# Mutating a nanobody against an ABM domain-containing protein

The target was an ABM domain-containing protein from leotiomyceta.

Target sequence: MLTTHPDTDMRAKPDQESISKLSAKLQEASAVYSKDKETLSWHVMQSVHDPQDFCIVERYLNEGSQTYHLNNPYWKTFDPYVIPLLEKEMDLRRFEELEEKKE

Starting nanobody, numbered sequentially along the chain: DVQLVESGGGLVHPGGSLRLSCAASGRTIDTYAMGWFRQAPGKDREFVAAILAYGGTTYYADSVQGRFTISRDNDKNSVYLQMNSLKPEDTAVYYCAAQERYRSARDPGFYEYWGRGTQVTVSS

The two are predicted to dock like this:
Amino acid sequence: MLTTHPDTDMRAKPDQESISKLSAKLQEASAVYSKDKETLSWHVMQSVHDPQDFCIVERYLNEGSQTYHLNNPYWKTFDPYVIPLLEKEMDLRRFEELEEKKE
Amino acid sequence: DVQLVESGGGLVHPGGSLRLSCAASGRTIDTYAMGWFRQAPGKDREFVAAILAYGGTTYYADSVQGRFTISRDNDKNSVYLQMNSLKPEDTAVYYCAAQERYRSARDPGFYEYWGRGTQVTVSS
């Protein structure tokens, strides 16, 4: 049962090195976090309009399921790598998934 | 297991300055995002400033931008808030807070550890 998931917007510094490093690190994080228990997906996306803008969408089985993700120590390597690459504050919002209609 | 103690509050005239200190114990805070929040009577706790652990990035509420400066001294395990050009609207209890895994600088719900606060009063 899907309940809530975060949507995190990130903006890389404007130089190509920062953009490339953030892109690569987000893809690595996706591969790591998507395997966490009760994590349905951990998708990363780059804006089609502005290469500096990235988005992470996380989906979890239940309200308590995010705990497995939060207990994964990978963030200890992610944070020090990613935070210096950011031009501005991350924007985290939470959503509840609406039902998909089947045709 | 992180204890935070604020100091440096007091009474000051409008236009004056104060420097708040936040001493941490229990763990080093060099890997923590540190924030200052304030709460006036009858109002919700509001974000003032934050300093991130990595790269030294700082963020400020619009109402204090250009007047307040957050800094950290990892050797002293402390965070500071230099408050200049103080206004009566800055009157509040000021709280120091810490967040180990960085999620949001402005949302108090992501800060795991909190101090007990220090009173700042700006009055004629």
């Amino acid at each position: 049962m899907l309940t809530t998931h975060p949507d995190t917007d990130m903006r890389a510094k404007p130089d190509q090195e920062s953009i490339s490093k953030l892109s690569a690190k987000l893809q690595e994080a996706s591969a790591v976090y998507s395997k966490d228990k009760e994590t349905l997906s951990w998708h990363v996306m780059q804006s089609v309009h502005d290469p500096q803008d990235f988005c992470i969408v996380e989906r979890y089985l239940n309200e308590g399921s995010q705990t497995y993700h939060l207990n994964n120590p990978y963030w200890k390597t992610f944070d020090p790598y990613v935070i210096p690459l950011l031009e501005k504050e991350m924007d985290l919002r939470r959503f509840e998934e609406l039902e998909e209609k089947k045709e | 297991d992180v204890q935070l103690v604020e100091s440096g509050g007091g009474l000051v005239h409008p236009g004056g300055s104060l420097r708040l200190s936040c001493a941490a114990s229990g763990r080093t805070i060099d890997t923590y995002a540190m924030g200052w929040f304030r709460q006036a009577p009858g109002k919700d706790r509001e974000f003032v400033a934050a300093i991130l652990a990595y790269g030294g990035t700082t963020y400020y509420a619009d109402s204090v931008q250009g007047r307040f400066t957050i800094s950290r001294d990892n050797d002293k395990n402390s965070v500071y808030l230099q408050m200049n050009s103080l206004k009566p609207e800055d009157t509040a209890v000021y709280y120091c807070a810490a967040q180990e895994r960085y999620r949001s600088a402005r949302d108090p719900g992501f800060y795991e550890y909190w101090g007990r606060g220090t009173q700042v009063t700006v009055s004629s």

All structures and binding changes described here were computed, and none was checked by measurement.

## 1. L52W/T57S/A105L

The first mutant enlarged the binder's Leu52 and Ala105 and trimmed its Thr57. In CDR2, Leu52 rested against target Ile83 and Thr57 had no lasting contact, while Ala105 in CDR3 grazed target Glu89. The predicted binding call was a large loss. No reliable bound structure emerged. The added bulk may have crowded the interface, but no single mutation could be blamed.

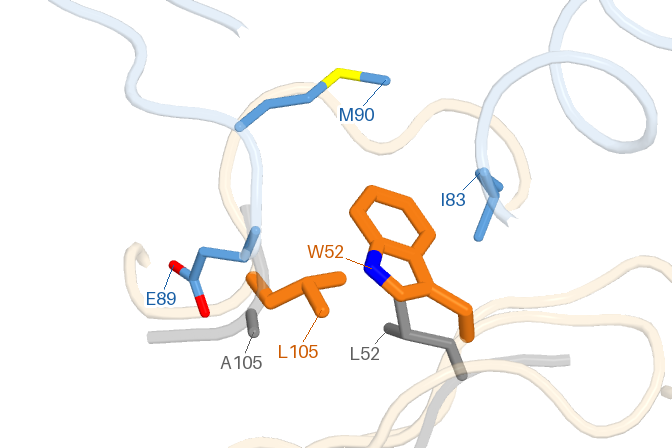
L52W and A105L, with old side chains in gray, new ones in orange, and target Ile83, Glu89 and Met90 in blue. Each close-up shows one of several predicted models, with close polar atoms joined by dashes; only those that persist from model to model count as bonds in the text.

## 2. R103K

Arg103 in CDR3, which sat near the similarly charged target Arg94, became lysine. Following R103K, the binder was expected to hold the target less tightly. Its placement became uncertain. Lysine kept the positive charge, so it probably did little to ease any repulsion.

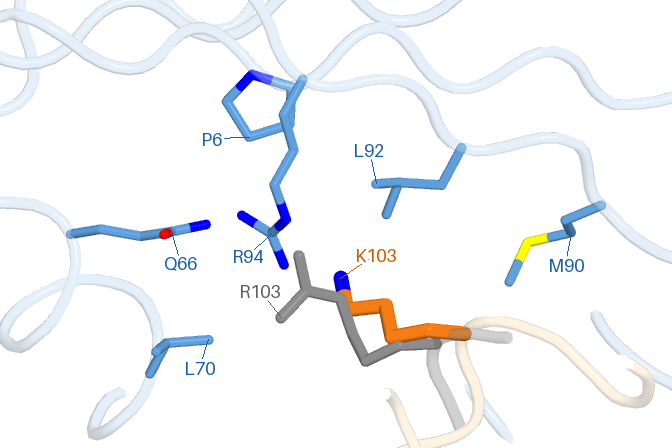
R103K with target Leu70, Met90, Leu92 and Arg94.

## 3. F110Y

This mutation added a hydroxyl to Phe110 in CDR3, whose ring lay against target Leu92. The F110Y mutant looked like an improvement in the prediction and became the best design so far. Tyr110 only brushed Leu92 and Arg94 on the target's strand. A polar tip may have suited the nearby arginine, although such light contacts did not fully explain the gain.

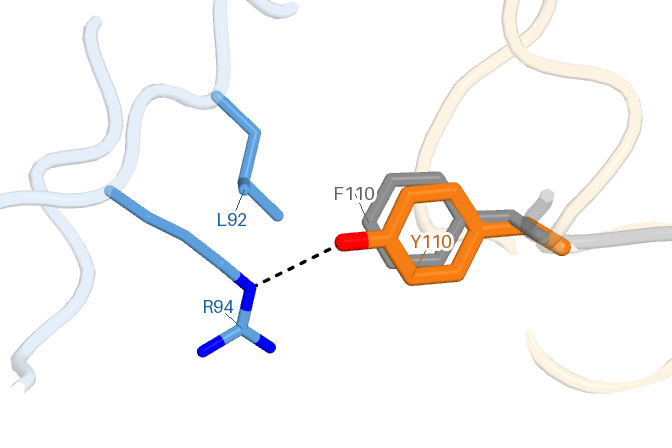
F110Y beside target Leu92 and Arg94.

## 4. L52G

Glycine removed the side chain of binder Leu52, which had met Ile83 on a target helix. The computed call for L52G was a large loss. The complex could not be modelled with confidence. Glycine probably gave up a useful hydrophobic contact and may also have loosened CDR2.

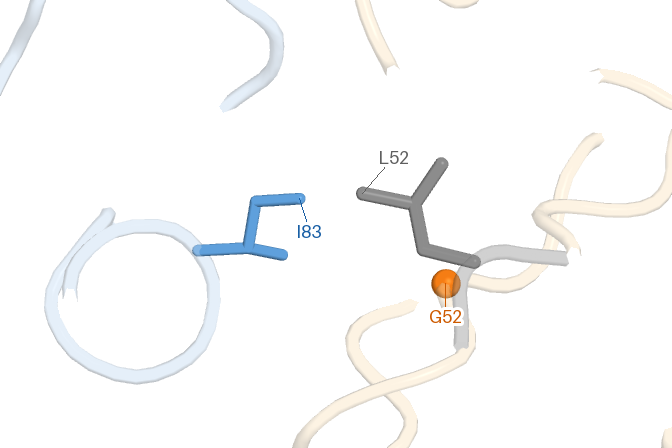
L52G beside target Ile83.

## 5. R103L

Leucine replaced binder Arg103, taking away the positive charge near target Arg94. Following R103L, the nanobody was predicted to bind less tightly than the best design so far. Leu103 made only glancing contact with target Leu70 and Leu92. Removing the like charge was apparently not enough by itself.

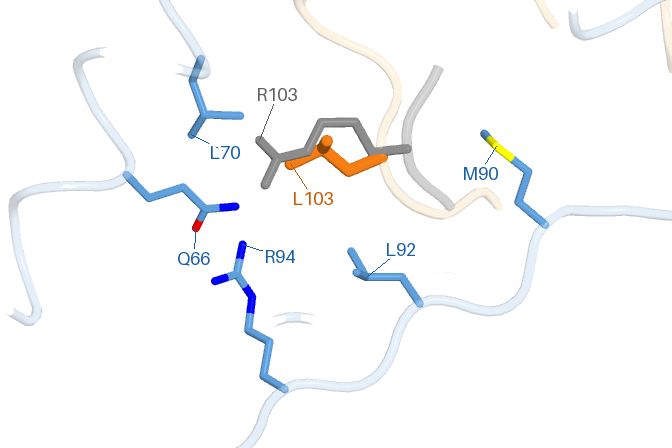
R103L with target Leu70, Leu92 and Arg94.

## 6. Y110S

The binder's Tyr110, in light contact with target Leu92 and Arg94, was shortened to serine. In the model, this mutant looked like a step backward. Ser110 kept no regular contact with the target, although binder Arg101 gained packing against target Leu70 and a hydrogen bond to its backbone. Serine was probably too short to reach the strand.

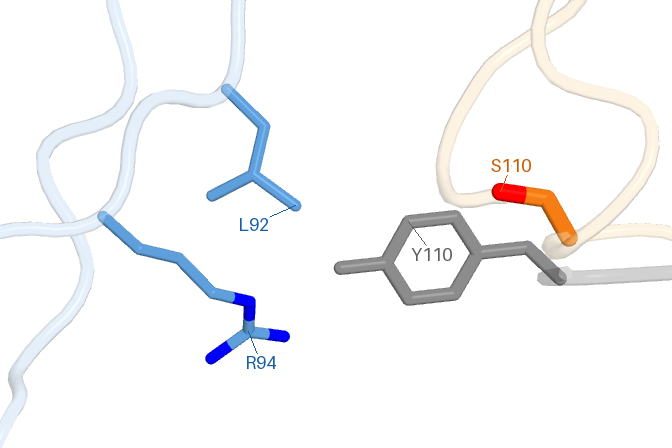
Y110S with target Leu92 and Arg94.

## 7. R101Y/R106L/Y110D

Three CDR3 residues changed together. Arg101 had hydrogen-bonded to target His69 and leaned on Trp75, Arg106 had formed a salt bridge with target Glu89, and Tyr110 had skimmed target Leu92 and Arg94. The predicted call was a heavy loss, with no dependable binding arrangement. Giving up the arginines' polar interactions was a plausible cause, but the mutations' effects could not be separated.

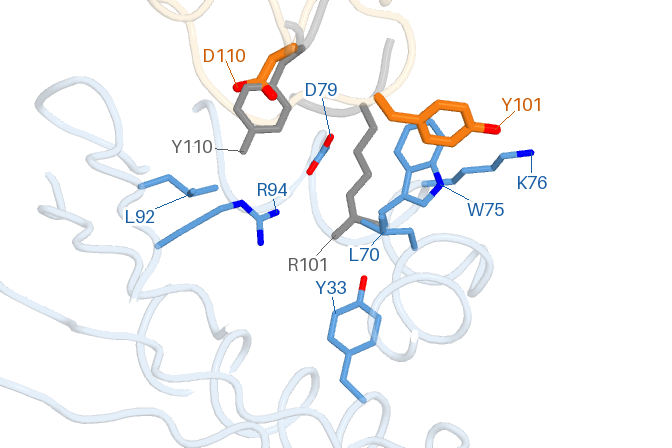
R101Y and Y110D laid onto the earlier design's pose, with target Leu70, Trp75, Leu92 and Arg94.

## 8. Y59R

Arginine replaced Tyr59 in CDR2, which lay along target Lys88 and Glu89 and hydrogen-bonded to the Glu89 backbone. Following Y59R, binding was expected to be much weaker. The model could not settle the binder on the target. This target loop may have preferred a flat ring, and its Lys88 may have repelled the new charge.

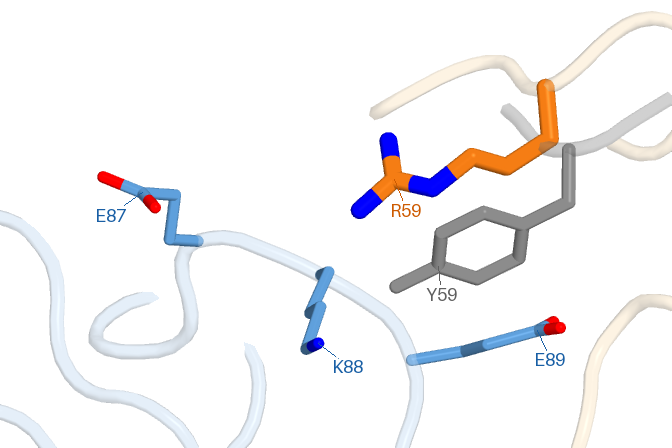
Y59R beside target Glu87, Lys88 and Glu89.

## 9. Y59F/R103L/Y110P

Binder Tyr59, which touched target Lys88 and Glu89 and bonded to the latter's backbone, lost its hydroxyl. Binder Arg103, near target Arg94, became leucine, and Tyr110, grazing target Leu92 and Arg94, became proline. The mutant looked like an improvement in the calculation, and all three mutations were carried forward.

Phe59 kept the packing without the hydrogen bond, Leu103 settled against target Leu70, and Pro110 had no persistent partner. Binder Tyr102 gained a hydrogen bond to the backbone of target Met90, and binder Ser104 now met target Leu92. Since R103L alone had been unfavorable, the combination may have seated the loops differently.

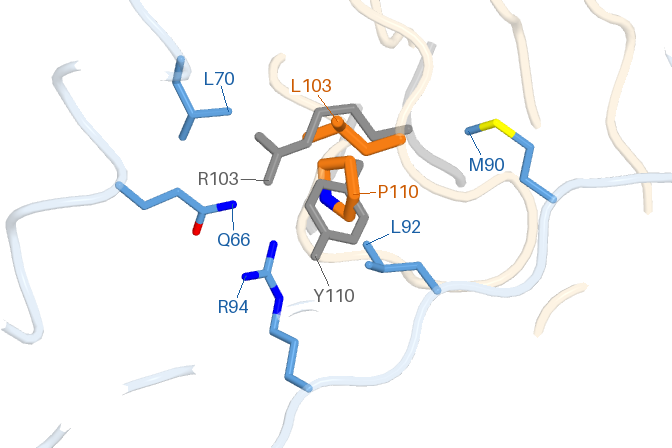
R103L and Y110P with target Leu70, Met90, Leu92 and Arg94.

## 10. L52M/R101I/Y102M

This mutant altered binder Leu52, which touched target Ile83, and binder Arg101, which bonded to target His69 and lay against His69, Leu70 and Trp75. It also replaced Tyr102 in CDR3, which contacted target Ile83 and Met90 and made hydrogen bonds with Asp79 and the Met90 backbone. The computed call was a large loss. No trustworthy complex was found, perhaps because the aliphatic replacements lacked the ring and polar groups of the originals, though their individual roles remained unknown.

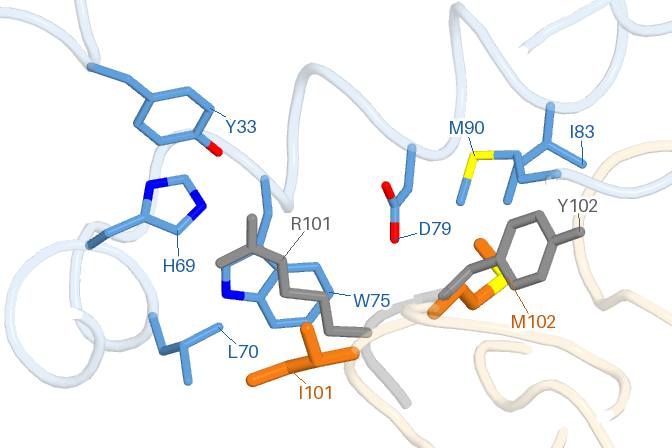
Y102M and R101I laid onto the earlier design's pose, with target His69, Trp75, Asp79, Ile83 and Met90.

## 11. R106Y

Tyrosine replaced binder Arg106, which rested on target Glu89 and formed a salt bridge with it. Following R106Y, the nanobody was predicted to bind far less tightly. Its bound position was unresolved. A neutral ring could not supply the charge pairing, which likely explained the loss.

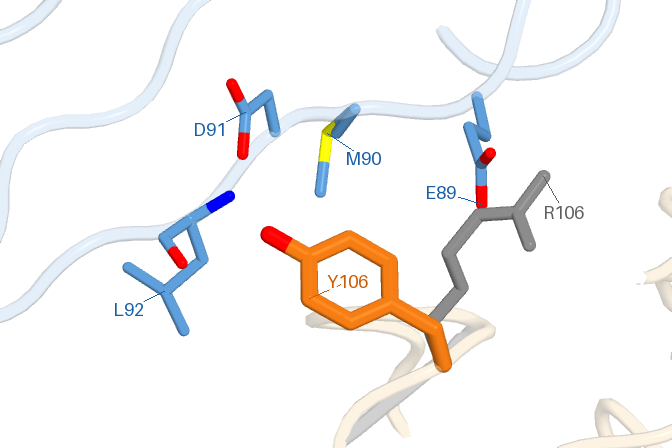
R106Y laid onto the earlier design's pose, with target Glu89, Met90, Asp91 and Leu92.

## 12. F59Y

This mutation returned the hydroxyl to binder Phe59, which lay against target Lys88 and Glu89. In the prediction, the mutant looked like a long step backward and had no convincing placement. Tyrosine had been accommodated in earlier designs, so the preference for phenylalanine may have depended on the altered CDR3. Without a reliable structure, the cause stayed unclear.

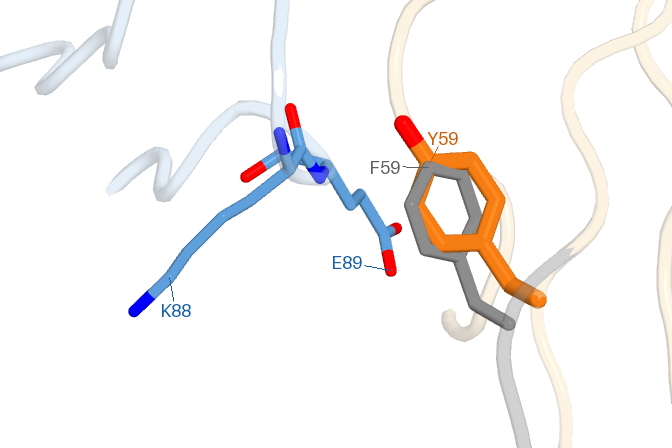
F59Y beside target Lys88 and Glu89.

## 13. Y54L/R101Y/L103I

Before these mutations, Tyr54 in CDR2 covered target Asp79, Pro80, Ile83 and Pro84. Binder Arg101 engaged target His69, Leu70 and Trp75, and binder Leu103 also touched that Leu70. The predicted binding call was a large loss. The mutant yielded no well-defined complex, and disruption of either binder loop could have been responsible.

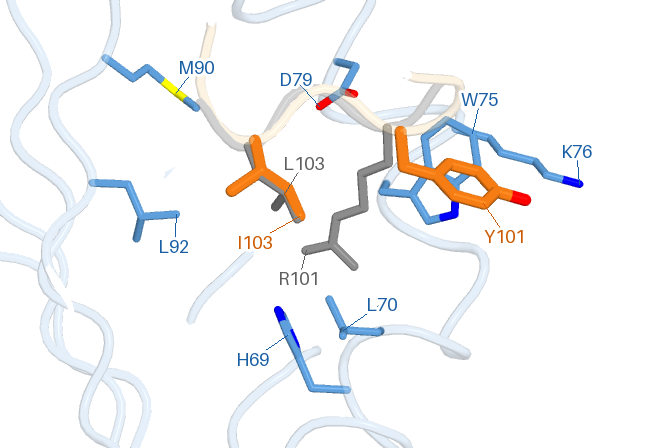
R101Y and L103I laid onto the earlier design's pose, with target His69, Leu70, Trp75 and Leu92.

## 14. Y54W

Tryptophan replaced binder Tyr54 over the helical patch of target Asp79, Pro80, Ile83 and Pro84. Following Y54W, much weaker binding was expected. New contacts could not be assigned reliably. Aromatic character alone seemed insufficient, perhaps because the larger ring system fitted the patch poorly.

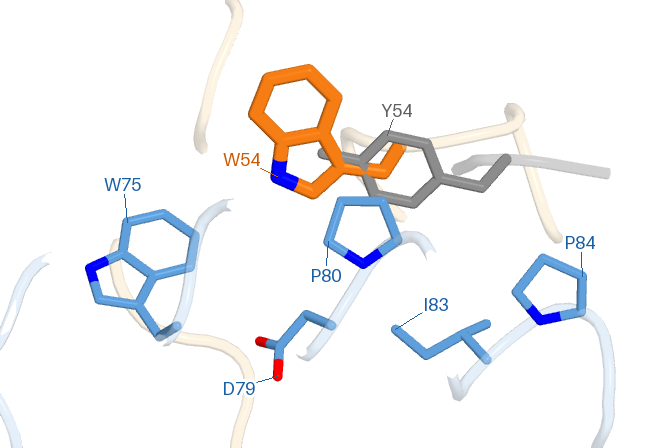
Y54W with target Trp75, Asp79, Pro80, Ile83 and Pro84.

## 15. Y54V

Binder Tyr54, on that same helical patch, was next exchanged for the small, branched valine. Computationally, the Y54V mutant looked like a major setback, and its docking was uncertain. Valine probably could not span the surface that tyrosine had covered.

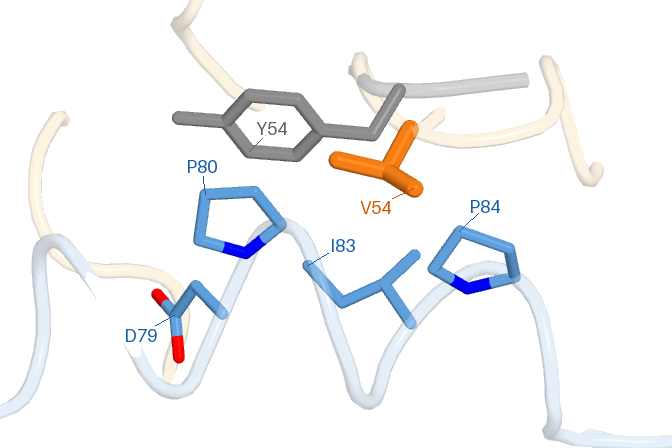
Y54V laid onto the earlier design's pose, with target Asp79, Pro80, Ile83 and Pro84.

## 16. Y54I

Isoleucine, one carbon larger than valine, took the place of binder Tyr54 against the target helix. The computed call was a large loss, again without a credible bound structure. Together, the substitutions suggested that this site needed tyrosine's particular shape, and possibly its hydroxyl, more than general hydrophobicity.

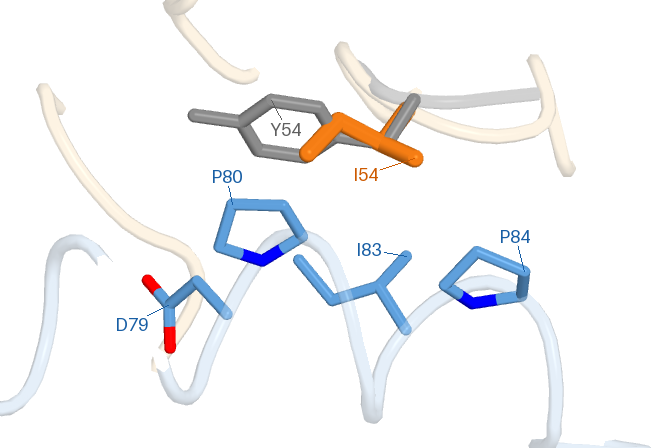
Y54I laid onto the earlier design's pose, with target Asp79, Pro80, Ile83 and Pro84.

## 17. P110Y

Binder Pro110, which had no stable contact with the target, was changed back to tyrosine. Following P110Y, the nanobody was predicted to bind more tightly, and it became the best design so far. Tyr110 lay against target Leu92 and hydrogen-bonded to target Arg94, while binder Phe59 lost touch with target Lys88. The ring and hydroxyl likely drove the gain, suggesting that mutant 9 had improved despite its proline.

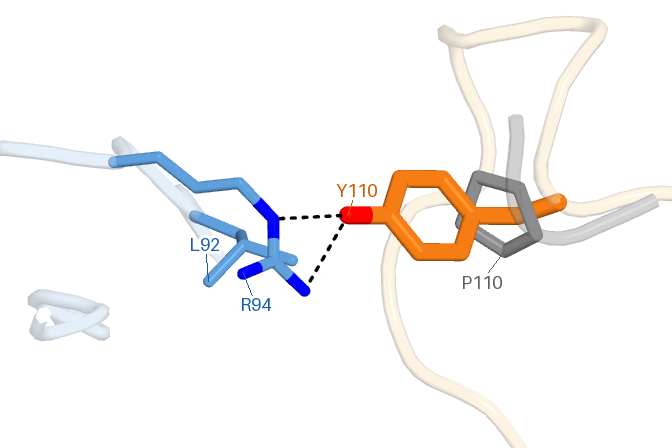
P110Y beside target Leu92 and Arg94.

## 18. Y102R

Arginine replaced binder Tyr102, which nestled against target Ile83 and Met90, bonded to the Met90 backbone, and used its own backbone to bond to target Asp79. The modelled mutant looked like a big step backward. No clear binding mode remained. A flexible, charged side chain was probably a poor match for these hydrophobic neighbors.

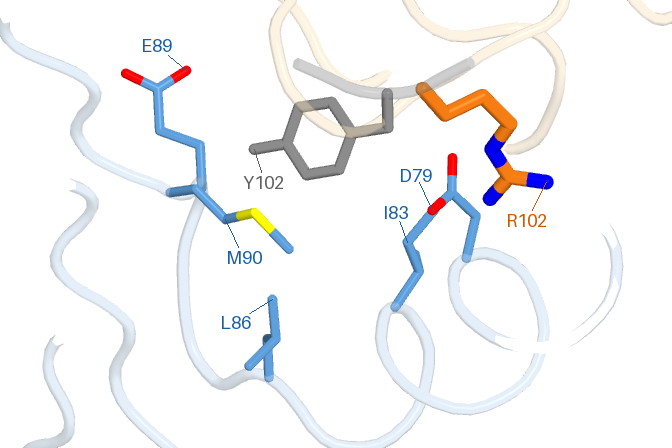
Y102R with target Asp79, Ile83, Leu86, Glu89 and Met90.

## 19. Y54W/Y102F/Y110F

Three binder tyrosines became other aromatics. Tyr54 had covered the target's helical patch, Tyr102 had engaged target Asp79, Ile83 and Met90, and Tyr110 had met target Leu92 and Arg94. The predicted call was a large loss, and the complex was poorly defined. Y54W alone had already been very damaging, so the cost of removing the hydroxyls at 102 and 110 could not be judged here.

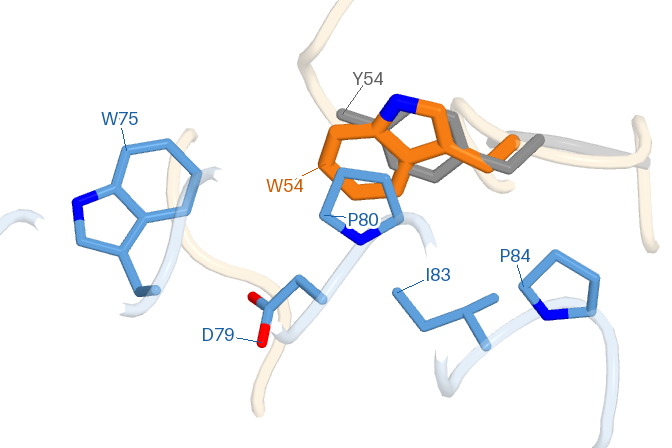
Y54W beside target Trp75, Asp79, Pro80, Ile83 and Pro84.

## The final design and what the target favored

The best design overall was mutant 17, which carried Y59F/R103L/F110Y relative to the start. It was predicted to bind far better than the starting nanobody, with moderate confidence in the modelled interface.

Final sequence: DVQLVESGGGLVHPGGSLRLSCAASGRTIDTYAMGWFRQAPGKDREFVAAILAYGGTTFYADSVQGRFTISRDNDKNSVYLQMNSLKPEDTAVYYCAAQERYLSARDPGYYEYWGRGTQVTVSS

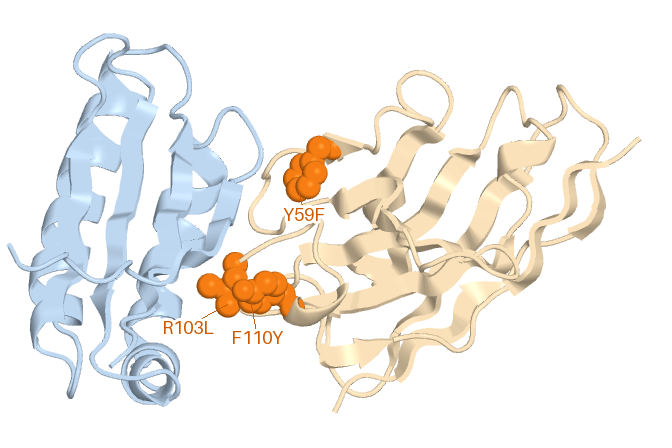
The final complex, with the target in pale blue, the binder in pale orange and side chains that differ from the start as orange spheres.

In CDR2, the predictions favored leucine at 52 against target Ile83, tyrosine at 54 across the helical patch, and phenylalanine at 59 against target Glu89. Phe59 was the only difference between the final design and the unfavorable mutant 5, so it mattered when binder Leu103 was present. It was never tried without Leu103, which itself had no steady contact in the final model.

In CDR3, they favored tyrosine at 102 against target Ile83 and Met90, arginine at 106 to pair with target Glu89, and tyrosine at 110 to reach target Leu92 and Arg94. Binder Arg101 bonded to target His69 and the Leu70 backbone and joined binder Glu100 against target Trp75. Keeping that arginine looked prudent, although it was only replaced alongside other mutations.

The changes to avoid in the binder, by these predictions, were stripping the side chain from 52, putting a larger ring or an aliphatic residue at 54, placing arginine at 59 or 102, breaking the salt bridge at 106, and giving up the aromatic ring at 110.